Reshaping a minibinder for a Sulfitobacter gene transfer agent family protein

Target: MPITASAPAGGTIEQLGGESRPLVLRNGEIERFERQHNIGFFTVVESLFGKGDAPQVRHCRDLIALGLVGGGLPDRTADKIVDDLPPHENPRIRSMAMDLVGAIYLSEEDKKKDAELAGSSPKTGRKATTRKRKSKAQSLQD

Starting binder, 69 residues: MHPLLKKMIEMFKELLKLVKDKEERRTVTIMARIKEAQFKDALKAGDEEKMKEVYEKYKNYYKEVKAEQ

The predicted pose of the binder on its target:
Amino acid sequence: MPITASAPAGGTIEQLGGESRPLVLRNGEIERFERQHNIGFFTVVESLFGKGDAPQVRHCRDLIALGLVGGGLPDRTADKIVDDLPPHENPRIRSMAMDLVGAIYLSEEDKKKDAELAGSSPKTGRKATTRKRKSKAQSLQD
Amino acid sequence: MHPLLKKMIEMFKELLKLVKDKEERRTVTIMARIKEAQFKDALKAGDEEKMKEVYEKYKNYYKEVKAEQ
Repeated sequence: MPITASAPAGGTIEQLGGESRPLVLRNGEIERFERQHNIGFFTVVESLFGKGDAPQVRHCRDLIALGLVGGGLPDRTADKIVDDLPPHENPRIRSMAMDLVGAIYLSEEDKKKDAELAGSSPKTGRKATTRKRKSKAQSLQD
Repeated sequence: MHPLLKKMIEMFKELLKLVKDKEERRTVTIMARIKEAQFKDALKAGDEEKMKEVYEKYKNYYKEVKAEQ
């Protein structure tokens, strides 16, 4: 059954440890990250997407490990999977960390395509978060 | 809509017109969503200094991305 695992809500799917595995960062994982590294989560996010200093490799690796934990793996299993990735995988690990953090913040419209159902980019966002009252601007509710 | 938030959204839309690379467009979108979230949290808290800080950081990001195009 090679196909068709869906990403969890707010998360991603990645090939890790020989399988397609769900990753998601929830508040608990984010809090653990901040405690373990003594750094603000937004500081690391700024390094992933901003134009300043590059992110530390250990932060990217731990985001992936914590994403696997959020996706259901025991801590030791997640740590082992990530530890087994050799240094030449670090660019891919950074890319996966960007996708994982992006999944937190991308709206349903951002993630899916409003009309582009067919096939070109099936992971794009879908429906927006429509029930919150802060959606005065049209672009927030599309 | 708060005037600074409106400016941030307009800068984001301009970046999407300029940036053609698919992965860079995704990065630009994620950064915009993060800054919107930070701004809205500061707005809800009434923290004017934080609102201005978030706006200025996004404005600097916008200038850097634009210059690279």

The binder's second helix lies across a hydrophobic target patch formed by Phe42, Val45, Phe49, Tyr105 and Leu106, with salt bridges to the target's Glu46, Asp99 and Asp110. Its third helix meets the target loop at Gly50 and Lys51. Nothing here is measured: every structure and outcome is a computed prediction.

1. Problem: Is T27L bad news for binding? Solution: It is predicted to be neither good nor bad, and the starting design stays. The binder's Thr27 rests on the target's Phe49. Leucine keeps that contact and reaches target Met98, while binder Ile34 also meets Phe49, but the extra hydrophobic contact brings no evident gain.

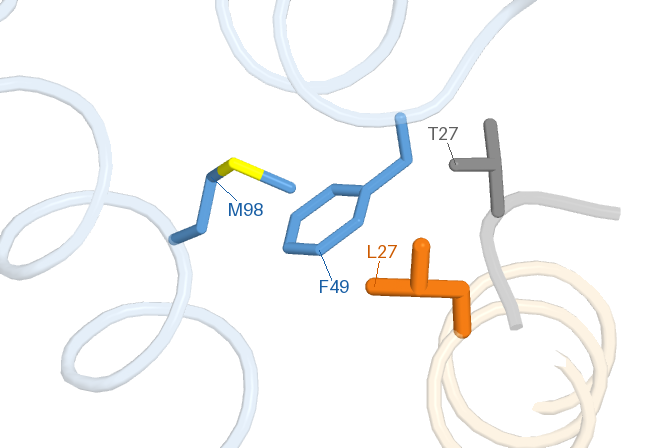
T27L beside target Phe49 and Met98, with the old side chain gray, the new one orange and target residues blue. Throughout, dashed lines are the polar contacts of just the one model drawn; the discussion ignores those that don't recur across predictions.

2. Problem: Does I34M enhance binding? Solution: Yes, predicted binding improves, and this becomes the best design so far. The binder's Ile34 sits against the target's Phe42, Val45 and Tyr105. Methionine keeps these and adds Glu46, while a shift in pose brings binder Ile30 onto Tyr105. A longer, flexible, unbranched side chain probably fits this patch more closely.

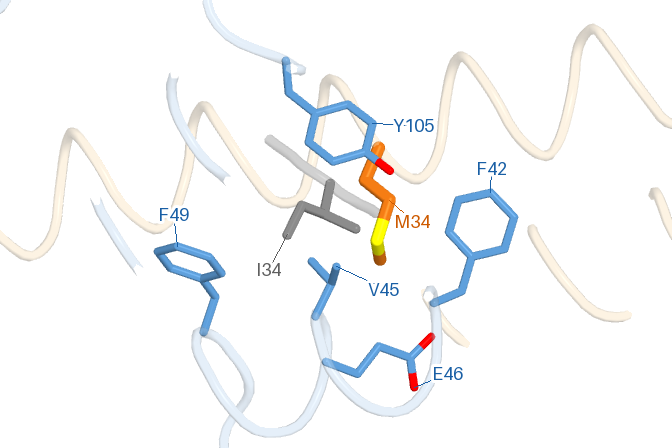
I34M among target Phe42, Val45, Glu46, Phe49 and Tyr105.

3. Problem: Does L16Y/T27F/I30M/E64Y bring stronger binding than the best design so far? Solution: No, predicted binding weakens sharply, and the variant is dropped. Beforehand, binder Thr27 touches target Phe49, Ile30 nestles among Phe49, Gly102, Tyr105 and Leu106, and Glu64 meets Lys51, while Leu16 has no regular partner. The variant cannot be placed reliably on the target. Crowding is plausible, but no single substitution can be blamed.

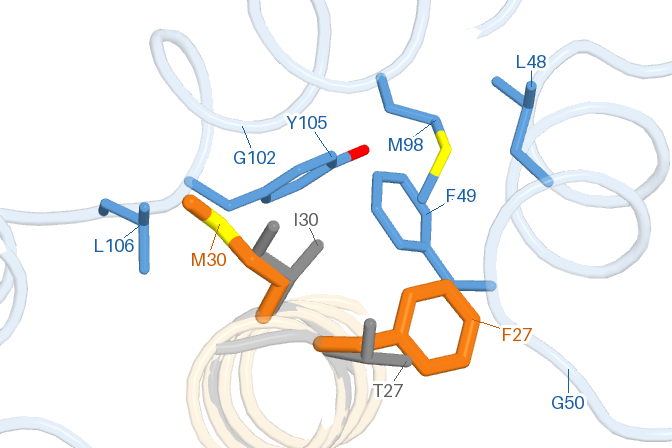
I30M and T27F, laid onto the earlier design's pose, near target Phe49, Met98, Gly102, Tyr105 and Leu106.

4. Problem: How does K17S affect the favorability of binding? Solution: In the prediction it is essentially unaffected, so Lys17 stays. Neither lysine nor serine at this spot in the binder's first helix holds on to the target, which may be why losing the charge matters little.

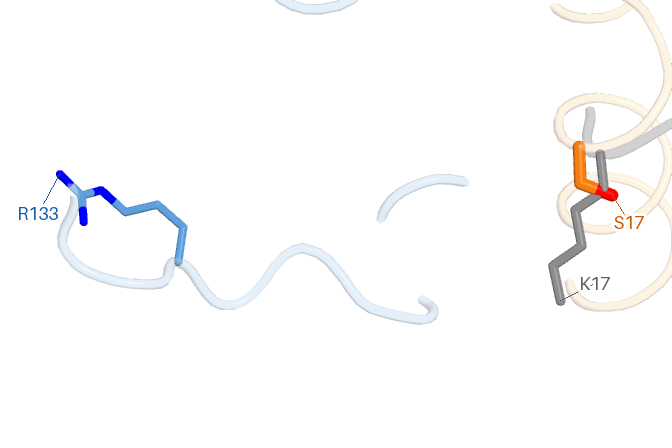
K17S with target Arg133.

5. Problem: Is the K57N variant worse at binding? Solution: No, it is modelled as about equivalent, and is not kept. Lys57, in the binder's third helix, only grazes the target's Glu46, and the shorter, neutral asparagine loses touch. Despite the opposite charges, that pairing seems to contribute little.

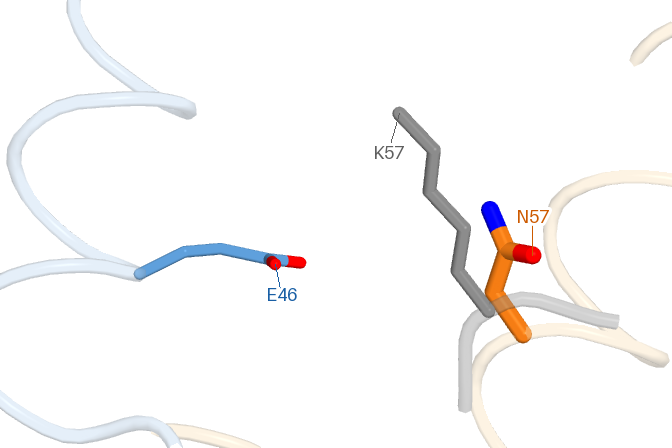
K57N with target Glu46.

6. Problem: Does I9A hurt binding? Solution: It is expected neither to hurt nor to help, and Ile9 stays. The pose shifts, but this position in the binder's first helix has no lasting target contact with either side chain.

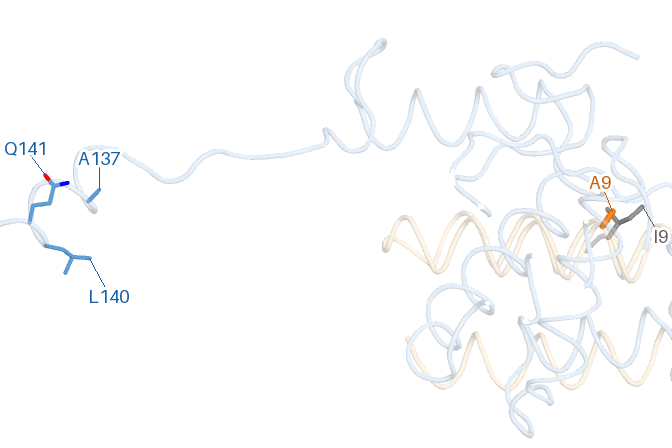
I9A with target Ala137, Leu140 and Gln141.

7. Problem: Is binding enhanced by K13W/T27I/A32L/Y61N? Solution: No, predicted binding is diminished, and the variant is discarded. The binder's new Trp13 reaches target Lys113, and Leu16 picks up Leu117. Ile27 touches Phe49 as threonine does, and position 32 remains out of contact. However, replacing Tyr61 with asparagine removes its contact with target Lys51, and binder Glu64 lets go of that lysine too. A looser hold on the loop may explain the decline, though the substitutions are not tested separately.

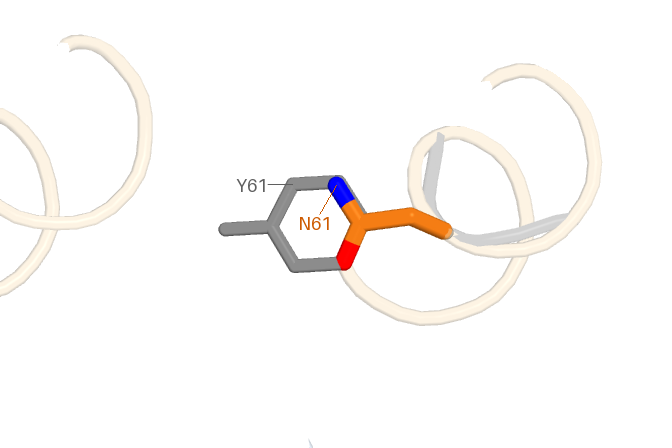
Y61N, with the old binder laid onto the new pose and no target residue close enough to draw.

8. Problem: Does M1F/K17Q/E36L/K40R strengthen binding? Solution: No, computed binding weakens, so none of these is kept. These binder positions lack steady target contacts before and after. Yet the pose moves, and the salt bridge from binder Arg33 to target Asp110 disappears. That indirect loss may be the cost, but which substitution causes it is unclear.

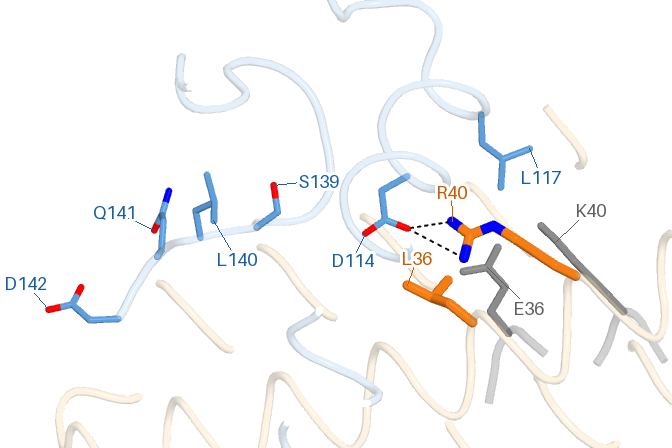
K40R and E36L with target Asp114, Leu117 and Ser139 to Asp142.

9. Problem: What does F12I do to the favorability of binding? Solution: Very little, according to the prediction, and Phe12 remains. Swapping an aromatic ring for a branched chain in the binder's first helix moves the pose, but neither residue engages the target consistently.

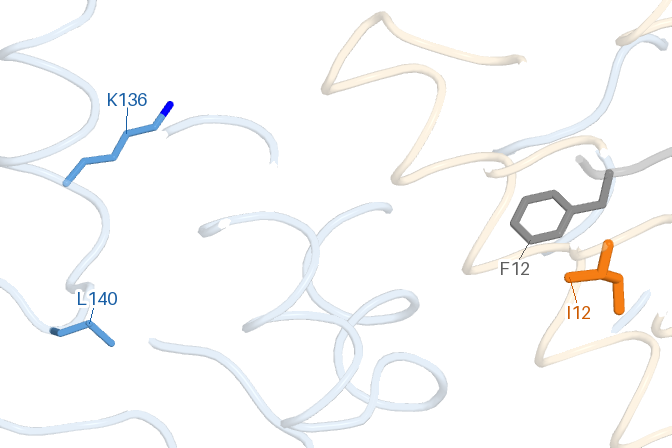
F12I with target Lys136 and Leu140.

10. Problem: Does the A37Q variant bind worse than the best design so far? Solution: No, it is predicted to bind better, and is carried forward. Ala37, in the binder's second helix, makes no stable contact. Glutamine reaches the target's Phe42 and hydrogen-bonds to Tyr105. Its length and polar amide tip seem well suited to the edge of an aromatic patch.

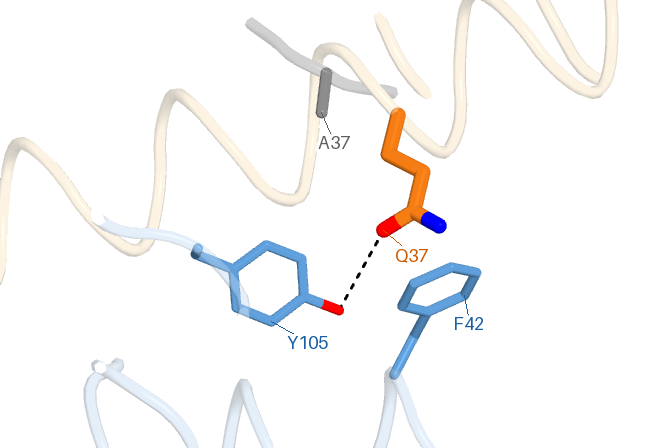
A37Q with target Phe42 and Tyr105.

11. Problem: Is M34I bad news for binding? Solution: Yes, the predicted loss is large, and Met34 stays. Isoleucine still touches the target's Phe42, Val45 and Tyr105, but gives up Glu46. Binder Met31 also leaves Glu46, and Ile30 and Arg33 come away from Tyr105. Together with variant 2, this suggests that methionine helps seat the surrounding helix as well as making its own contacts.

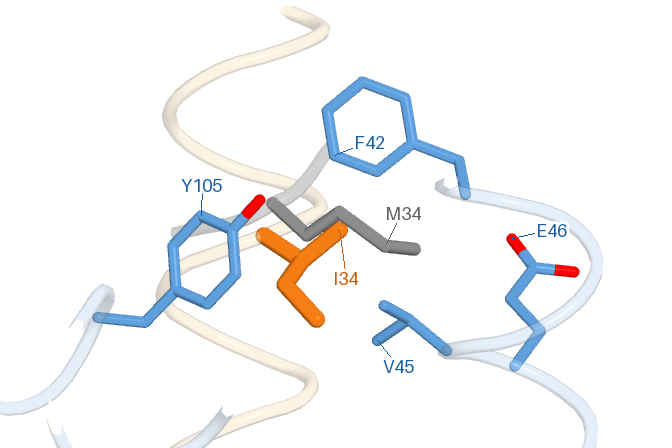
M34I among target Phe42, Val45, Glu46 and Tyr105.

12. Problem: Does F12N enhance binding? Solution: No, modelled binding is essentially unaltered, and the variant is set aside. Polar asparagine, like phenylalanine and isoleucine, finds no steady partner on the target, so the interface appears indifferent to binder position 12.

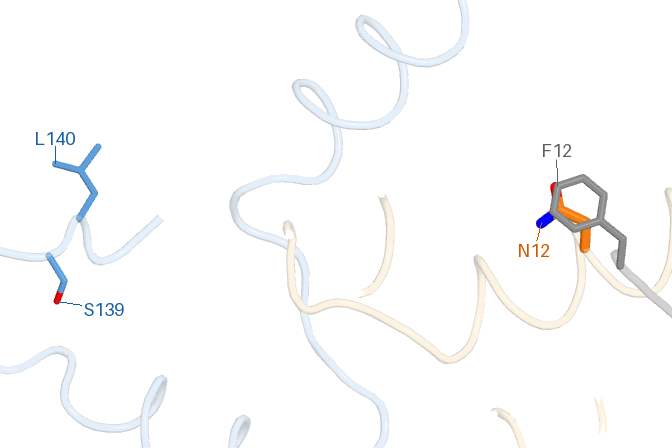
F12N with target Ser139 and Leu140.

13. Problem: Does T27S bring stronger binding? Solution: Yes, stronger binding is predicted, and Ser27 is adopted. Serine keeps threonine's contact with the target's Phe49, while the pose adjusts and binder Val65 meets target Lys51. Losing a methyl group may let the binder settle differently. Size cannot be the whole story, since the larger leucine is tolerated in variant 1.

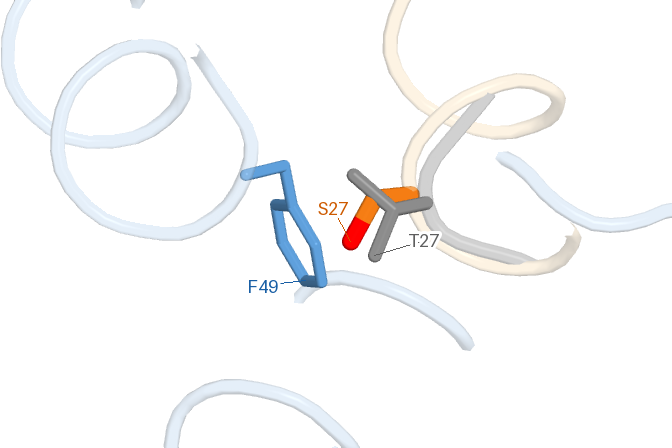
T27S beside target Phe49.

14. Problem: How does K35R affect the favorability of binding? Solution: It goes up in the prediction, giving a new best design so far. The binder's Lys35 forms a salt bridge with the target's Glu46. Arginine keeps the bridge and also lies against that glutamate, although binder Met34 loses its own contact there. The broad guanidinium group probably engages the carboxylate more fully.

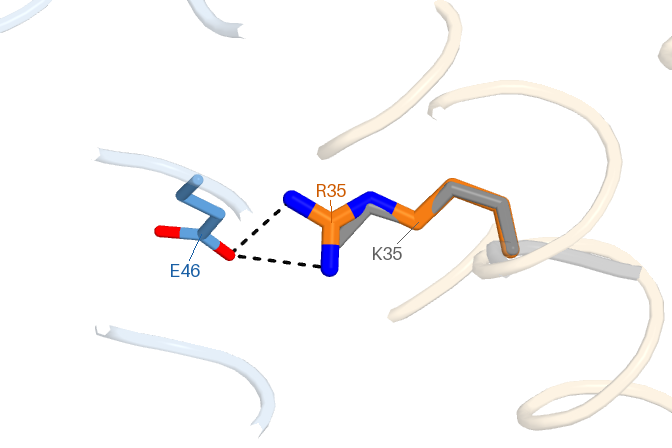
K35R beside target Glu46, with the old binder laid onto the new pose.

15. Problem: Is the K63E variant a worse binder? Solution: No, it is computed to be roughly equivalent, and Lys63 stays. The charge reversal in the binder's third helix shifts the pose, but neither residue keeps contact with the target.

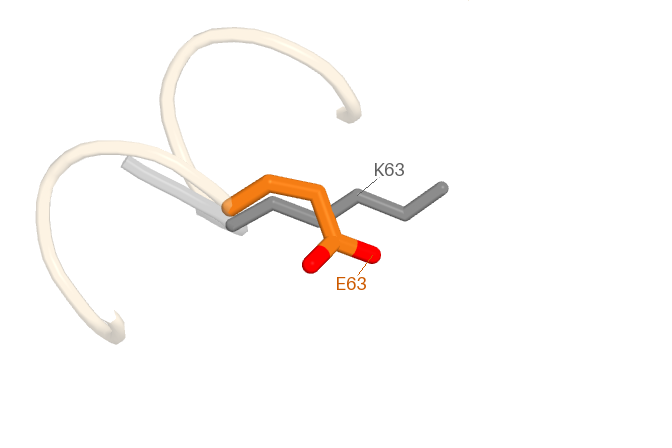
K63E, with no target residue close enough to draw.

16. Problem: Is K20D/Q38E/D41M/E64S bad news for binding? Solution: No, the prediction is good news, and all are kept. The binder's Met41 lies against the target's Phe42, where aspartate has no regular contact. Glu38 keeps glutamine's contact with Phe42, Ser64 keeps glutamate's with Lys51, and loop position 20 stays clear of the target. Binder Arg35 packs less against Glu46 but retains its salt bridge. Covering an aromatic ring with methionine is a plausible source of the gain, though no variant isolates it.

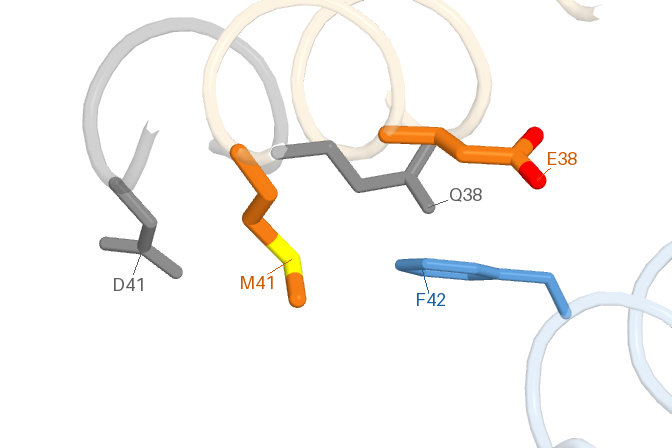
Q38E and D41M beside target Phe42.

The best design overall carries K20D/T27S/I34M/K35R/A37Q/Q38E/D41M/E64S. It is predicted to bind far better than the starting design, with a confidently modelled interface.

Final binder: MHPLLKKMIEMFKELLKLVDDKEERRSVTIMARMREQEFKMALKAGDEEKMKEVYEKYKNYYKSVKAEQ

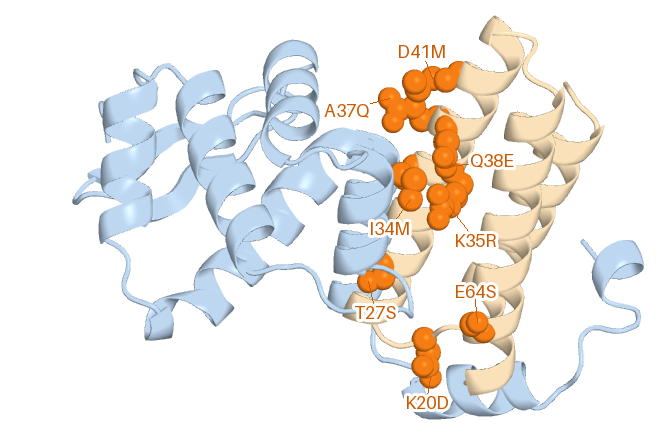
The final complex, with the target pale blue, the binder pale orange and side chains that differ from the start as orange spheres.

For this target, the predictions favor a helix that fits closely over the aromatic patch. On the binder, they favor methionine at 34 against the target's Phe42, Val45 and Tyr105, glutamine at 37 to hydrogen-bond with Tyr105, and a small serine at 27 beside Phe49. Binder Ile30 and Met31 supply further hydrophobic cover. Methionine at 41 may add more, though its evidence comes from a combined variant.

Around the patch, the favored design pairs binder Arg26, Arg33 and Arg35 with target Asp99, Asp110 and Glu46, respectively. It holds target Lys51 with the binder's Tyr61 and its acidic Glu24 and Glu68. Of these positions, only 35 is tested alone, and there arginine is preferred to lysine.

The predictions argue against isoleucine at binder position 34 and, less certainly, against enlarging several interface residues at once or loosening the hold on target Lys51 or Asp110. The single substitutions tried at binder positions 9, 12, 17, 57 and 63 offer no predicted gain.